The target is an N-acetyltransferase domain-containing protein from Micrococcales.

Target sequence: MVSFAAASVTDASARRMLSGYFAERAATFPQEQGAYRTTFPDPGQFVAPKGVFLLASDEAEEAGCGGVRVLSVPLADGEEGRAVVRYEVKHLWVKPAHRGRGLGRALLAELERRARGFGATEVVLDTNASLEAAGGLYRRHGYQSVRPYNDNPNATDWLRKPLP

Starting minibinder sequence: QERRTPSGRTEEEQAEIETNFRAIIILIREARRAGDRRDLKFYEAMLRVFLKRNPAERDALLEMADEMN

A model of the two together, with the target as the first chain:
């Protein structure tokens, strides 16, 4: 049984998952792109309704994590109905032993559901072309390439999915 | 057994909408008290969009805000 629980990014379990995520990213980062730049998430960005950080469990085992946080809202009065409310997925990770079972899809879908519940009209993320399984997941689940929206040195691709 | 509110939402979905709404209201009130004008403007925009995306619940949510301290 897969389950999700909100956590502070400073909780011991969240730090364990994030440390595993960052360790894997650094170890597998393409050498020709330089060194992976680790940036721990800001706790204030991942508290509802500005965001959420989720821990995933599979059969009562810690299995993964991911977060989503608000990037932009429309500030002009009177345009709320046509406005873009953008949230960004960060730190989506499934432990190696728990891969191949649809947990990445389930976690991504839950993050999207939580973001929509906060008012998001779209979700963005950046990724690296070297992360082929993640890229395949995003393409199958409605993400499309867009122009870069940030200057993250770890990223090679920027993706967007509308949440109607 | 899934149950539906009059607006067609499950009880769980309704509870999440109300929880998220309260959190936005609290953020607005805290930003206003602190004189935090940039945060206040940001959270007020979040509230406006949130209500637009939940039109069936809008009146009940606004009544709930009037009852909050």
């Amino acid at each position: 049984m897969v389950s999700f629980a909100a956590a502070s990014v400073t909780d011991a379990s969240a730090r364990r998952m994030l440390s595993g995520y960052f360790a894997e990213r650094a170890a597998t980062f393409p050498q020709e792109q330089g060194a992976y730049r680790t940036t721990f998430p800001d706790p204030g960005q991942f508290v509802a309704p500005k965001g959420v950080f989720l821990l995933a469990s599979d059969e009562a085992e810690e299995a993964g994590c991911g977060g989503v946080r608000v990037l932009s809202v429309p500030l002009a009065d009177g345009e709320e109905g046509r406005a873009v409310v953008r949230y960004e997925v960060k730190h989506l990770w499934v432990k190696p032993a728990h891969r191949g079972r649809g947990l990445g899809r389930a976690l991504l879908a839950e993050l999207e559901r939580r973001a929509r519940g906060f008012g998001a009209t779209e979700v963005v993320l950046d990724t690296n072309a070297s992360l082929e399984a993640a890229g395949g997941l995003y393409r199958r689940h409605g993400y499309q390439s867009v122009r870069p929206y940030n200057d993250n040195p770890n990223a090679t691709d920027w993706l967007r999915k509308p949440l109607p | 057994q899934e149950r539906r509110t009059p607006s067609g939402r499950t009880e769980e979905e309704q509870a999440e909408i109300e929880t998220n709404f309260r959190a936005i209201i609290i953020l607005i009130r805290e930003a206003r008290r602190a004189g935090d004008r940039r945060d206040l403007k940001f959270y007020e925009a979040m509230l406006r969009v949130f209500l637009k995306r939940n039109p069936a619940e809008r009146d009940a949510l606004l009544e709930m805000a009037d009852e909050m301290n």

Every structure and binding change here is a computational prediction, not an experimental observation.

We begin with L to F at position 27, in the binder's first helix. According to the structural model, this decreases binding relative to the starting design, our incumbent. Phenylalanine is larger and more rigid than leucine, but neither design settles reliably on the target, so we have no contacts to explain the loss.

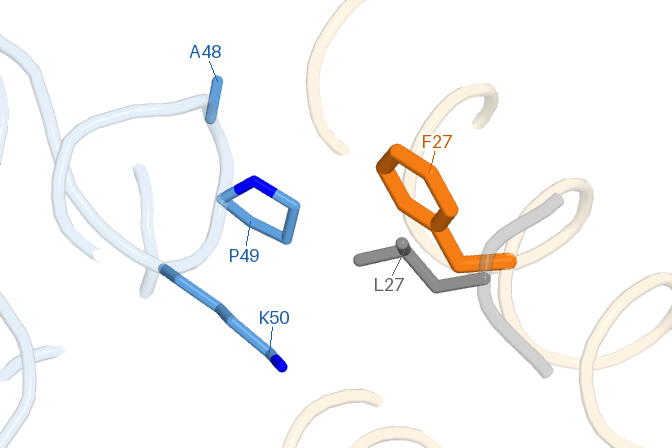
L to F at binder position 27 near target A48, P49 and K50, with the old side chain gray, the new one orange and target residues blue. The close-ups each come from a single predicted structure, whose polar contacts are dashed; only those that persist from model to model count as bonds in the text.

Next is V to N at position 49, in the second helix. Here the edit lowers predicted binding. A branched hydrophobic side chain becomes a polar amide, but the binder's placement is uncertain with either, and the cause stays open.

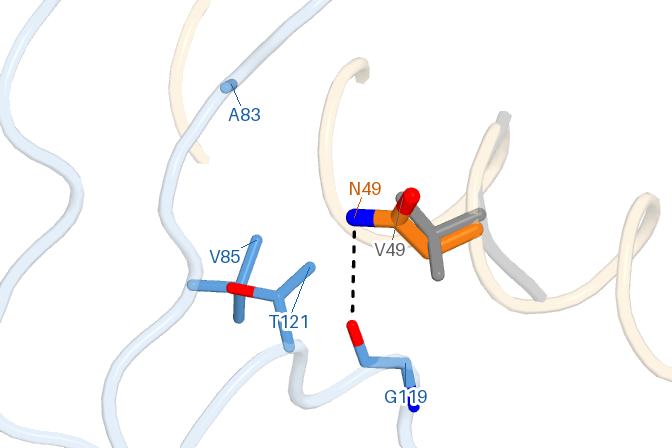
V to N at position 49, with the old binder overlaid on the new pose, near target V85, G119 and T121.

Now take R to Y at position 53, also in the second helix. Relative to the incumbent, it weakens the modelled association. A flexible positive side chain gives way to a neutral ring, with no dependable interface on either side of the comparison.

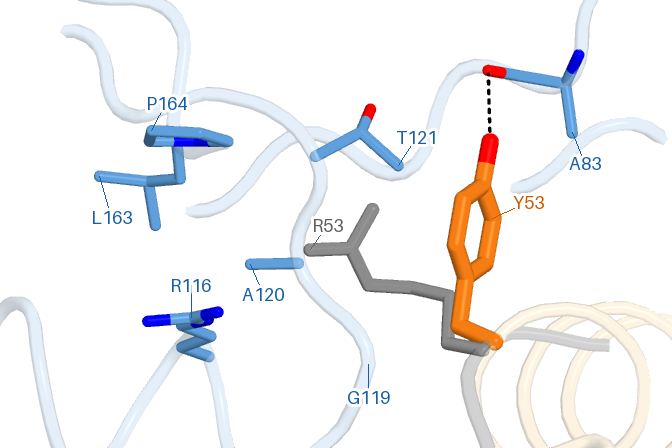
R to Y at position 53, beside target R116, G119, A120 and L163.

One residue back, we have K to R at position 52. According to the model, binding is essentially unaffected. The positive charge is preserved, and the binder still has no clear place on the target.

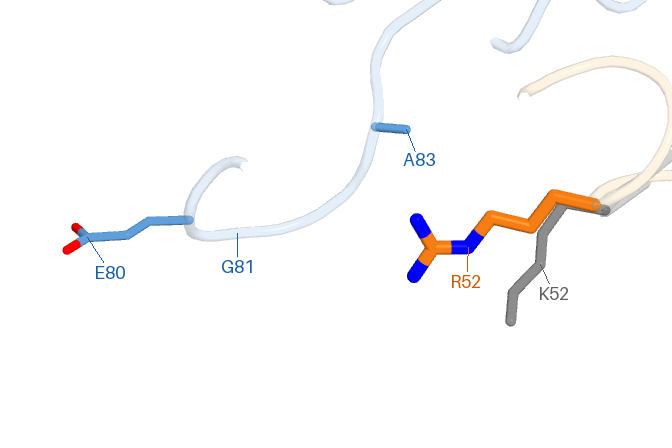
K to R at position 52, beside target E80, G81 and A83.

The next mutant has M to L at position 46, in the same helix. Here computed binding falls. Both residues are hydrophobic, although leucine is branched and less adaptable. With both poses uncertain, we cannot say whether that matters.

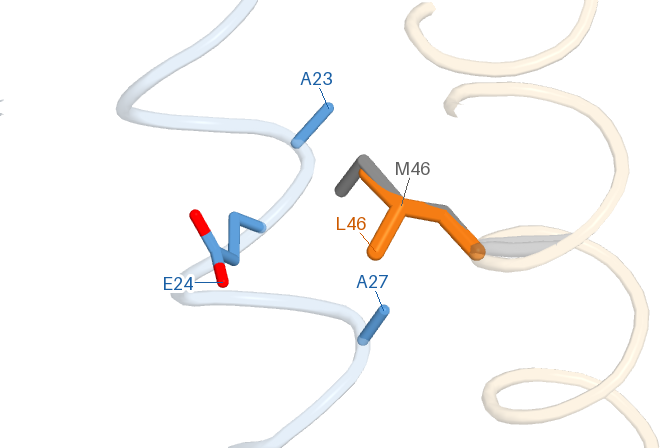
M to L at position 46, with the old binder overlaid on the new pose, near target A23, E24 and A27.

A helical turn earlier comes F to H at position 42. Against the incumbent, the predicted association weakens. The ring becomes smaller and more polar, but there are no trustworthy contacts to compare.

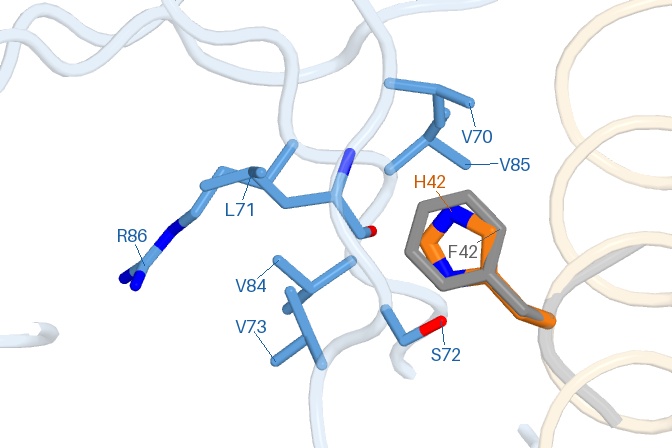
F to H at position 42, with the old binder overlaid on the new pose, near target V70, S72 and V85.

We return to the valine with V to L at position 49. The model says this decreases binding. Both a polar replacement and a larger hydrophobic one have now lost ground here, and neither yields a pose that tells us why.

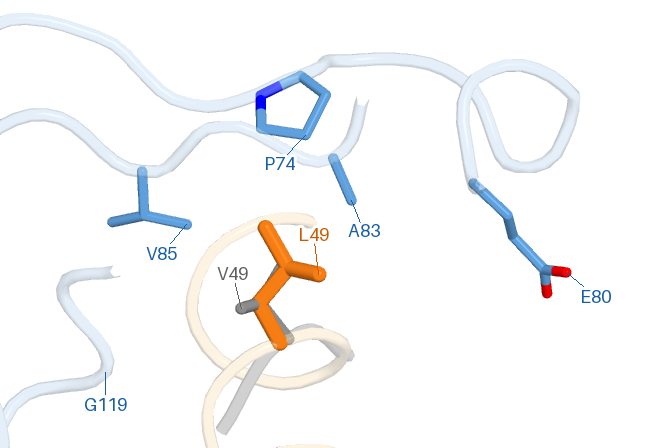
V to L at position 49, beside target A83, V85 and G119.

Consider F to W at position 42. Here the edit lowers expected binding. Tryptophan adds aromatic bulk, yet the docking remains unresolved, as it does with histidine.

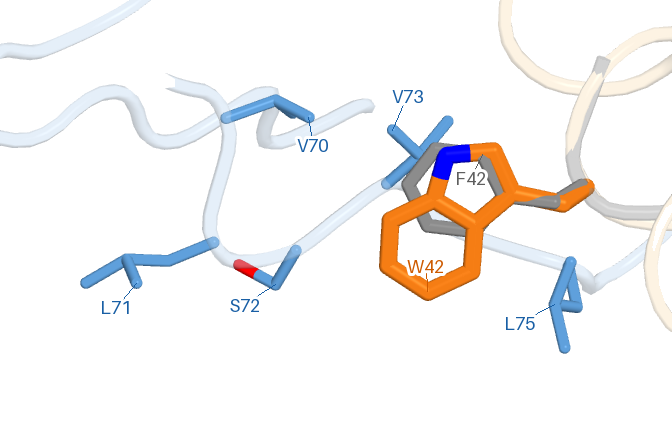
F to W at position 42, beside target V70, S72 and L75.

Then comes R to Q at position 53. Relative to the incumbent, the modelled association hardly changes. Glutamine drops the charge and keeps the ability to form hydrogen bonds, but the interface is still undefined. The starting design remains our incumbent.

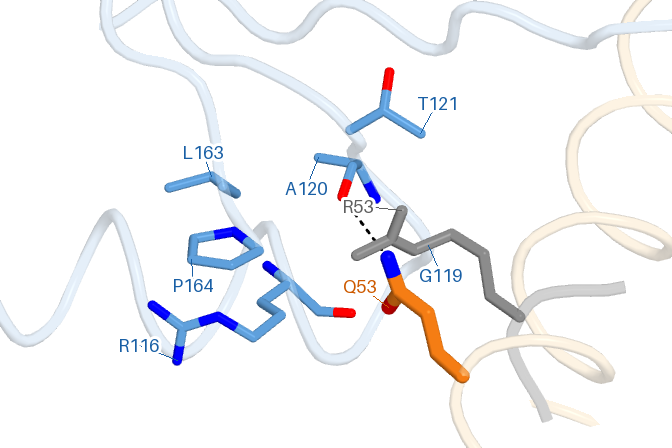
R to Q at position 53, beside target R116, A120 and L163.

Back in the first helix, we try A to G at position 23. According to the model, this greatly increases binding, and the mutant becomes the incumbent. Where the alanine design had no reliable pose, we can now place the binder, with G23 just grazing P49 in a target loop.

So light a contact hardly explains the gain. Glycine usually costs a helix some stability, but it also leaves room, and I would infer that losing the methyl group lets this helix approach the proline more closely.

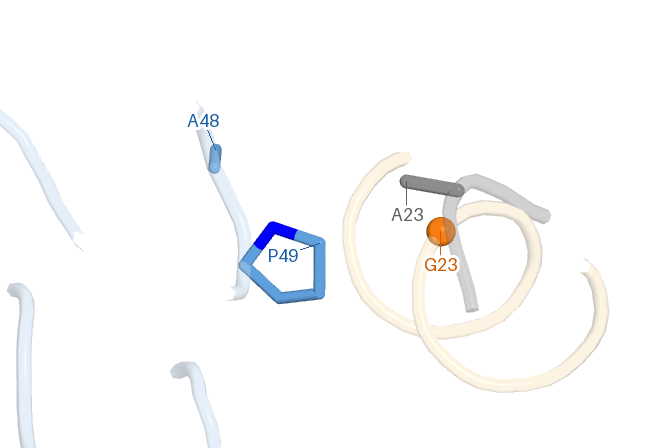
A to G at position 23, beside target A48 and P49.

With G23 carried forward, we make E to S at position 16, earlier in that helix. Here predicted binding drops sharply. The incumbent's E16 forms a salt bridge with R113, on a target helix. Serine is short and uncharged, and with it the model can no longer place the binder with confidence.

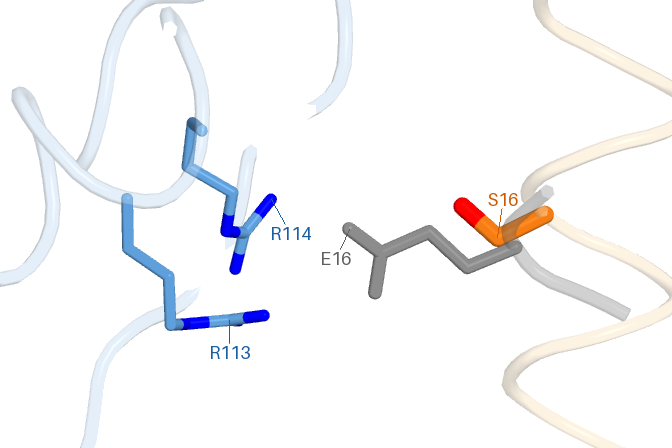
E to S at position 16, beside target R113 and R114.

At the same site, we try E to L at position 16. Compared with the incumbent, the modelled association is far weaker, and the pose again becomes uncertain. Leucine is closer to glutamate in size, but it cannot pair with the charge on target R113. Since a small polar residue and a larger hydrophobic one both do badly, the salt bridge is probably an anchor.

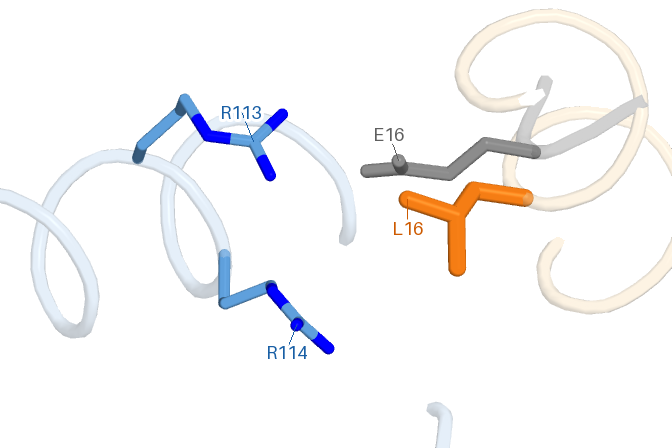
E to L at position 16, beside target R113 and R114.

Now F to L at position 42. The model predicts a large increase in binding, so this mutant takes over as incumbent, carrying both G23 and L42. Phenylalanine rests against target V70 and V85, both in strands, and S72 in a loop. Leucine keeps only the contact with V70.

Notice that touching less of the target can go with a better prediction. A compact aliphatic side chain may fit against this valine more comfortably than a ring does. That would agree with the histidine and tryptophan results, although those came before the binder had a settled pose.

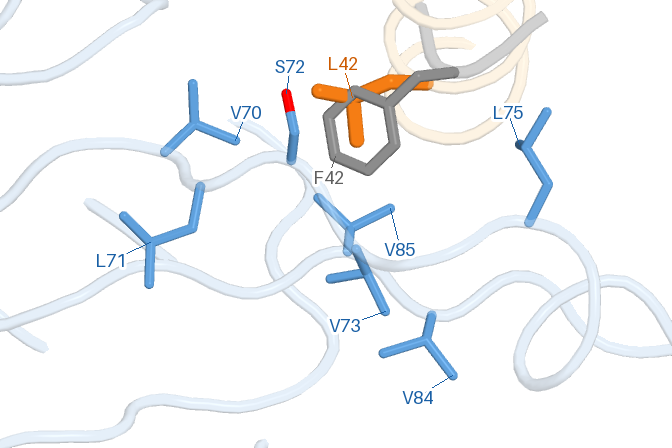
F to L at position 42, beside target V70, S72 and V85.

On this new background, we revisit K to R at position 52. Here computed binding holds steady, and we keep the incumbent. Neither side chain makes a lasting contact with the target, which probably explains why the swap matters so little.

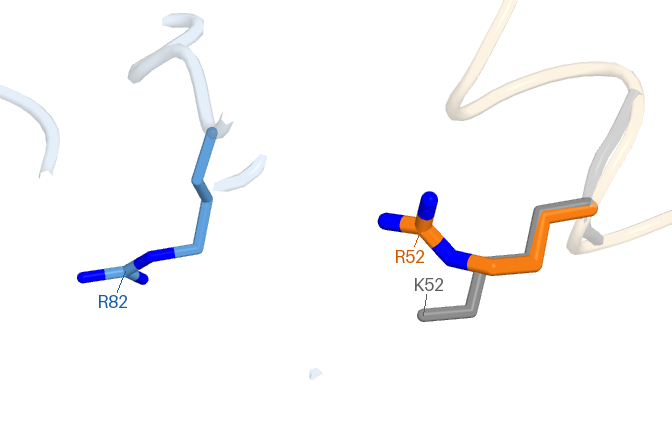
K to R at position 52, near target R82.

We also revisit R to Y at position 53. Relative to the incumbent, the predicted association is about the same, so arginine stays. R53 hydrogen-bonds to the backbone of target R116, A120 and L163. It also lies against R116, bringing two positive charges close together. Tyrosine keeps the A120 hydrogen bond and packs against R116 and G119.

Plausibly, extra packing and relief from repulsion offset the lost hydrogen bonds. That balance applies only to this pose, since the same edit set the starting design back.

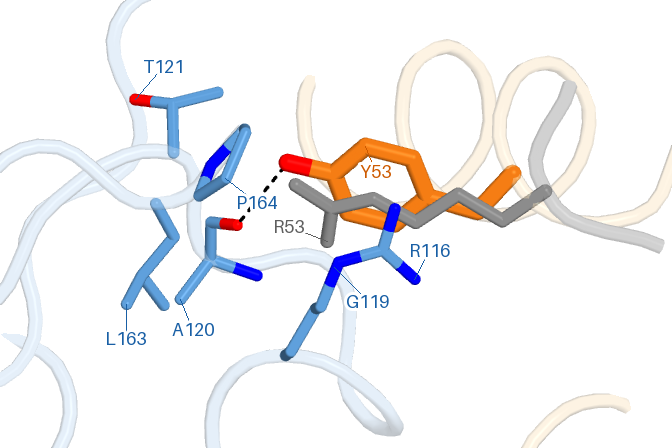
R to Y at position 53, beside target R116, G119, A120 and L163.

Next is K to A at position 41, in the second helix. According to the model, binding is largely unaffected, and the edit is not kept. Lysine forms a salt bridge with E79 in a target loop, whereas alanine merely brushes target L75. Compare this with position 16: salt bridges need not count equally. This one may be worth little because it involves a loop, where motion and water can weaken a charge pair.

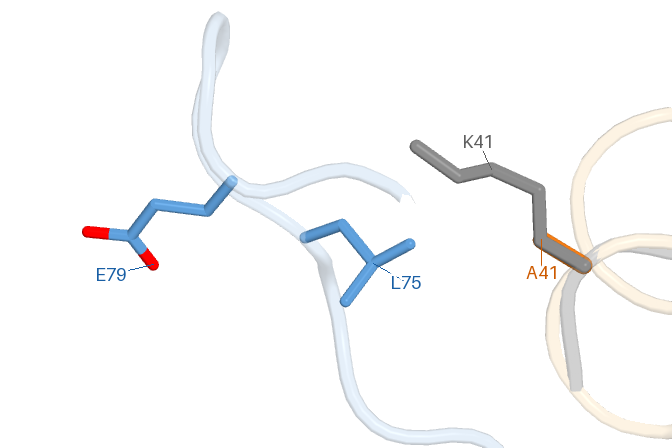
K to A at position 41, beside target L75 and E79.

We come back to V to N at position 49. Here expected binding stays level, and valine is retained. Valine sits against target G119 and T121. Asparagine loses T121, but stays against G119 and hydrogen-bonds to its backbone. A polar contact seems to compensate for lost packing in this pose, though the same edit was unfavorable in the starting design.

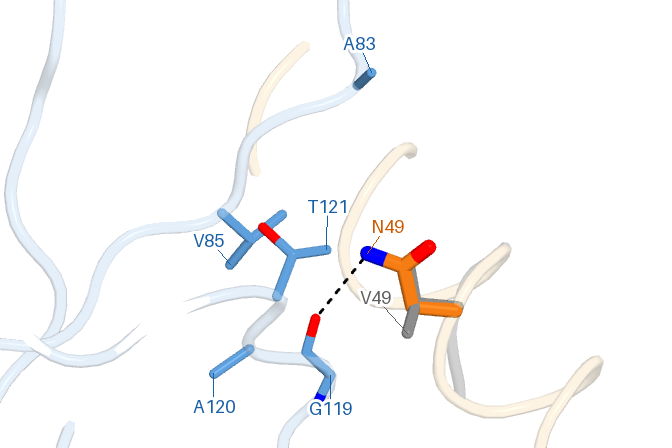
V to N at position 49, beside target G119 and T121.

At the binder's C-terminus, we make N to Q at position 69. Against the incumbent, the modelled association barely moves, and the edit is left out. Neither amide engages the target consistently, so an extra methylene probably has nothing to act on.

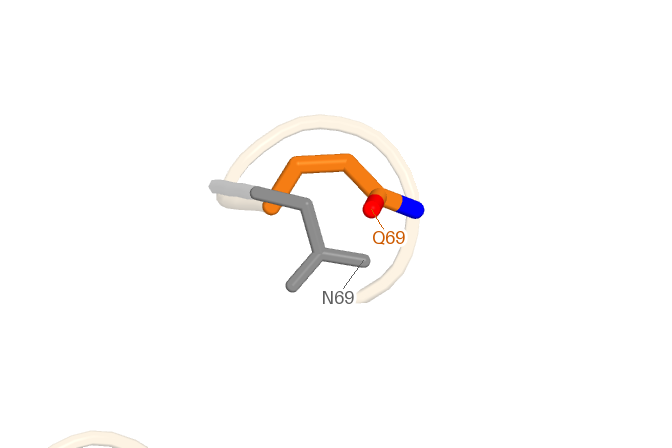
N to Q at position 69, with no target residue close enough to draw.

The best design overall therefore carries two edits, A to G at position 23 and F to L at position 42. It is predicted to bind far better than the start, and its interface is modelled with confidence.

Final sequence: QERRTPSGRTEEEQAEIETNFRGIIILIREARRAGDRRDLKLYEAMLRVFLKRNPAERDALLEMADEMN

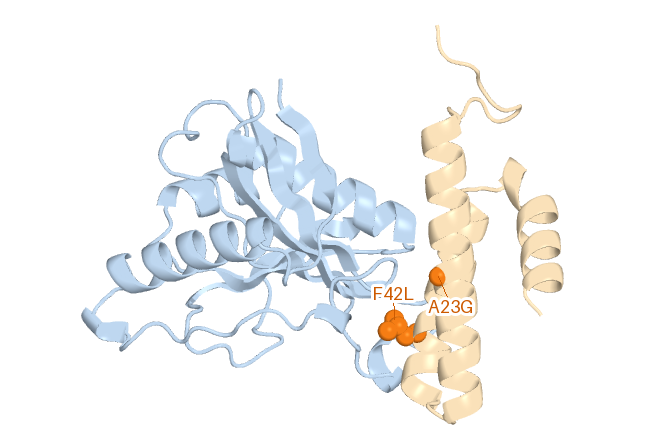
The final complex, with the target pale blue, the binder pale orange and the changed positions 23 and 42 as orange spheres.

So what does this target want? On the binder's first helix, the predictions favor a negative side chain at position 16 to pair with target R113, and glycine at position 23, facing target P49. Around that glycine, binder I24 lies against P49, L27 against P49 and K50, and N20 against target F118. Positions 20 and 24 were never varied, so their preferences are unknown.

On the second helix, the predictions favor leucine at position 42, against target V70, with the flexible, hydrophobic M46 reaching target P49 and V85. Positions 49 and 53 meet the target's stretch from R116 to T121, and once the pose is established they tolerate either packing or backbone hydrogen bonding: valine or asparagine at 49, arginine or tyrosine at 53. The salt bridge from position 41 appears dispensable, and conservative edits at 52 and 69 offer nothing.

The predictions argue most strongly against removing the charge at 16, restoring alanine at 23 or placing a ring at 42. They also disfavor phenylalanine at 27 and leucine at 46 or 49, but those were tried only before the binder had a reliable pose, and as we have seen, an edit can fare differently once it has one.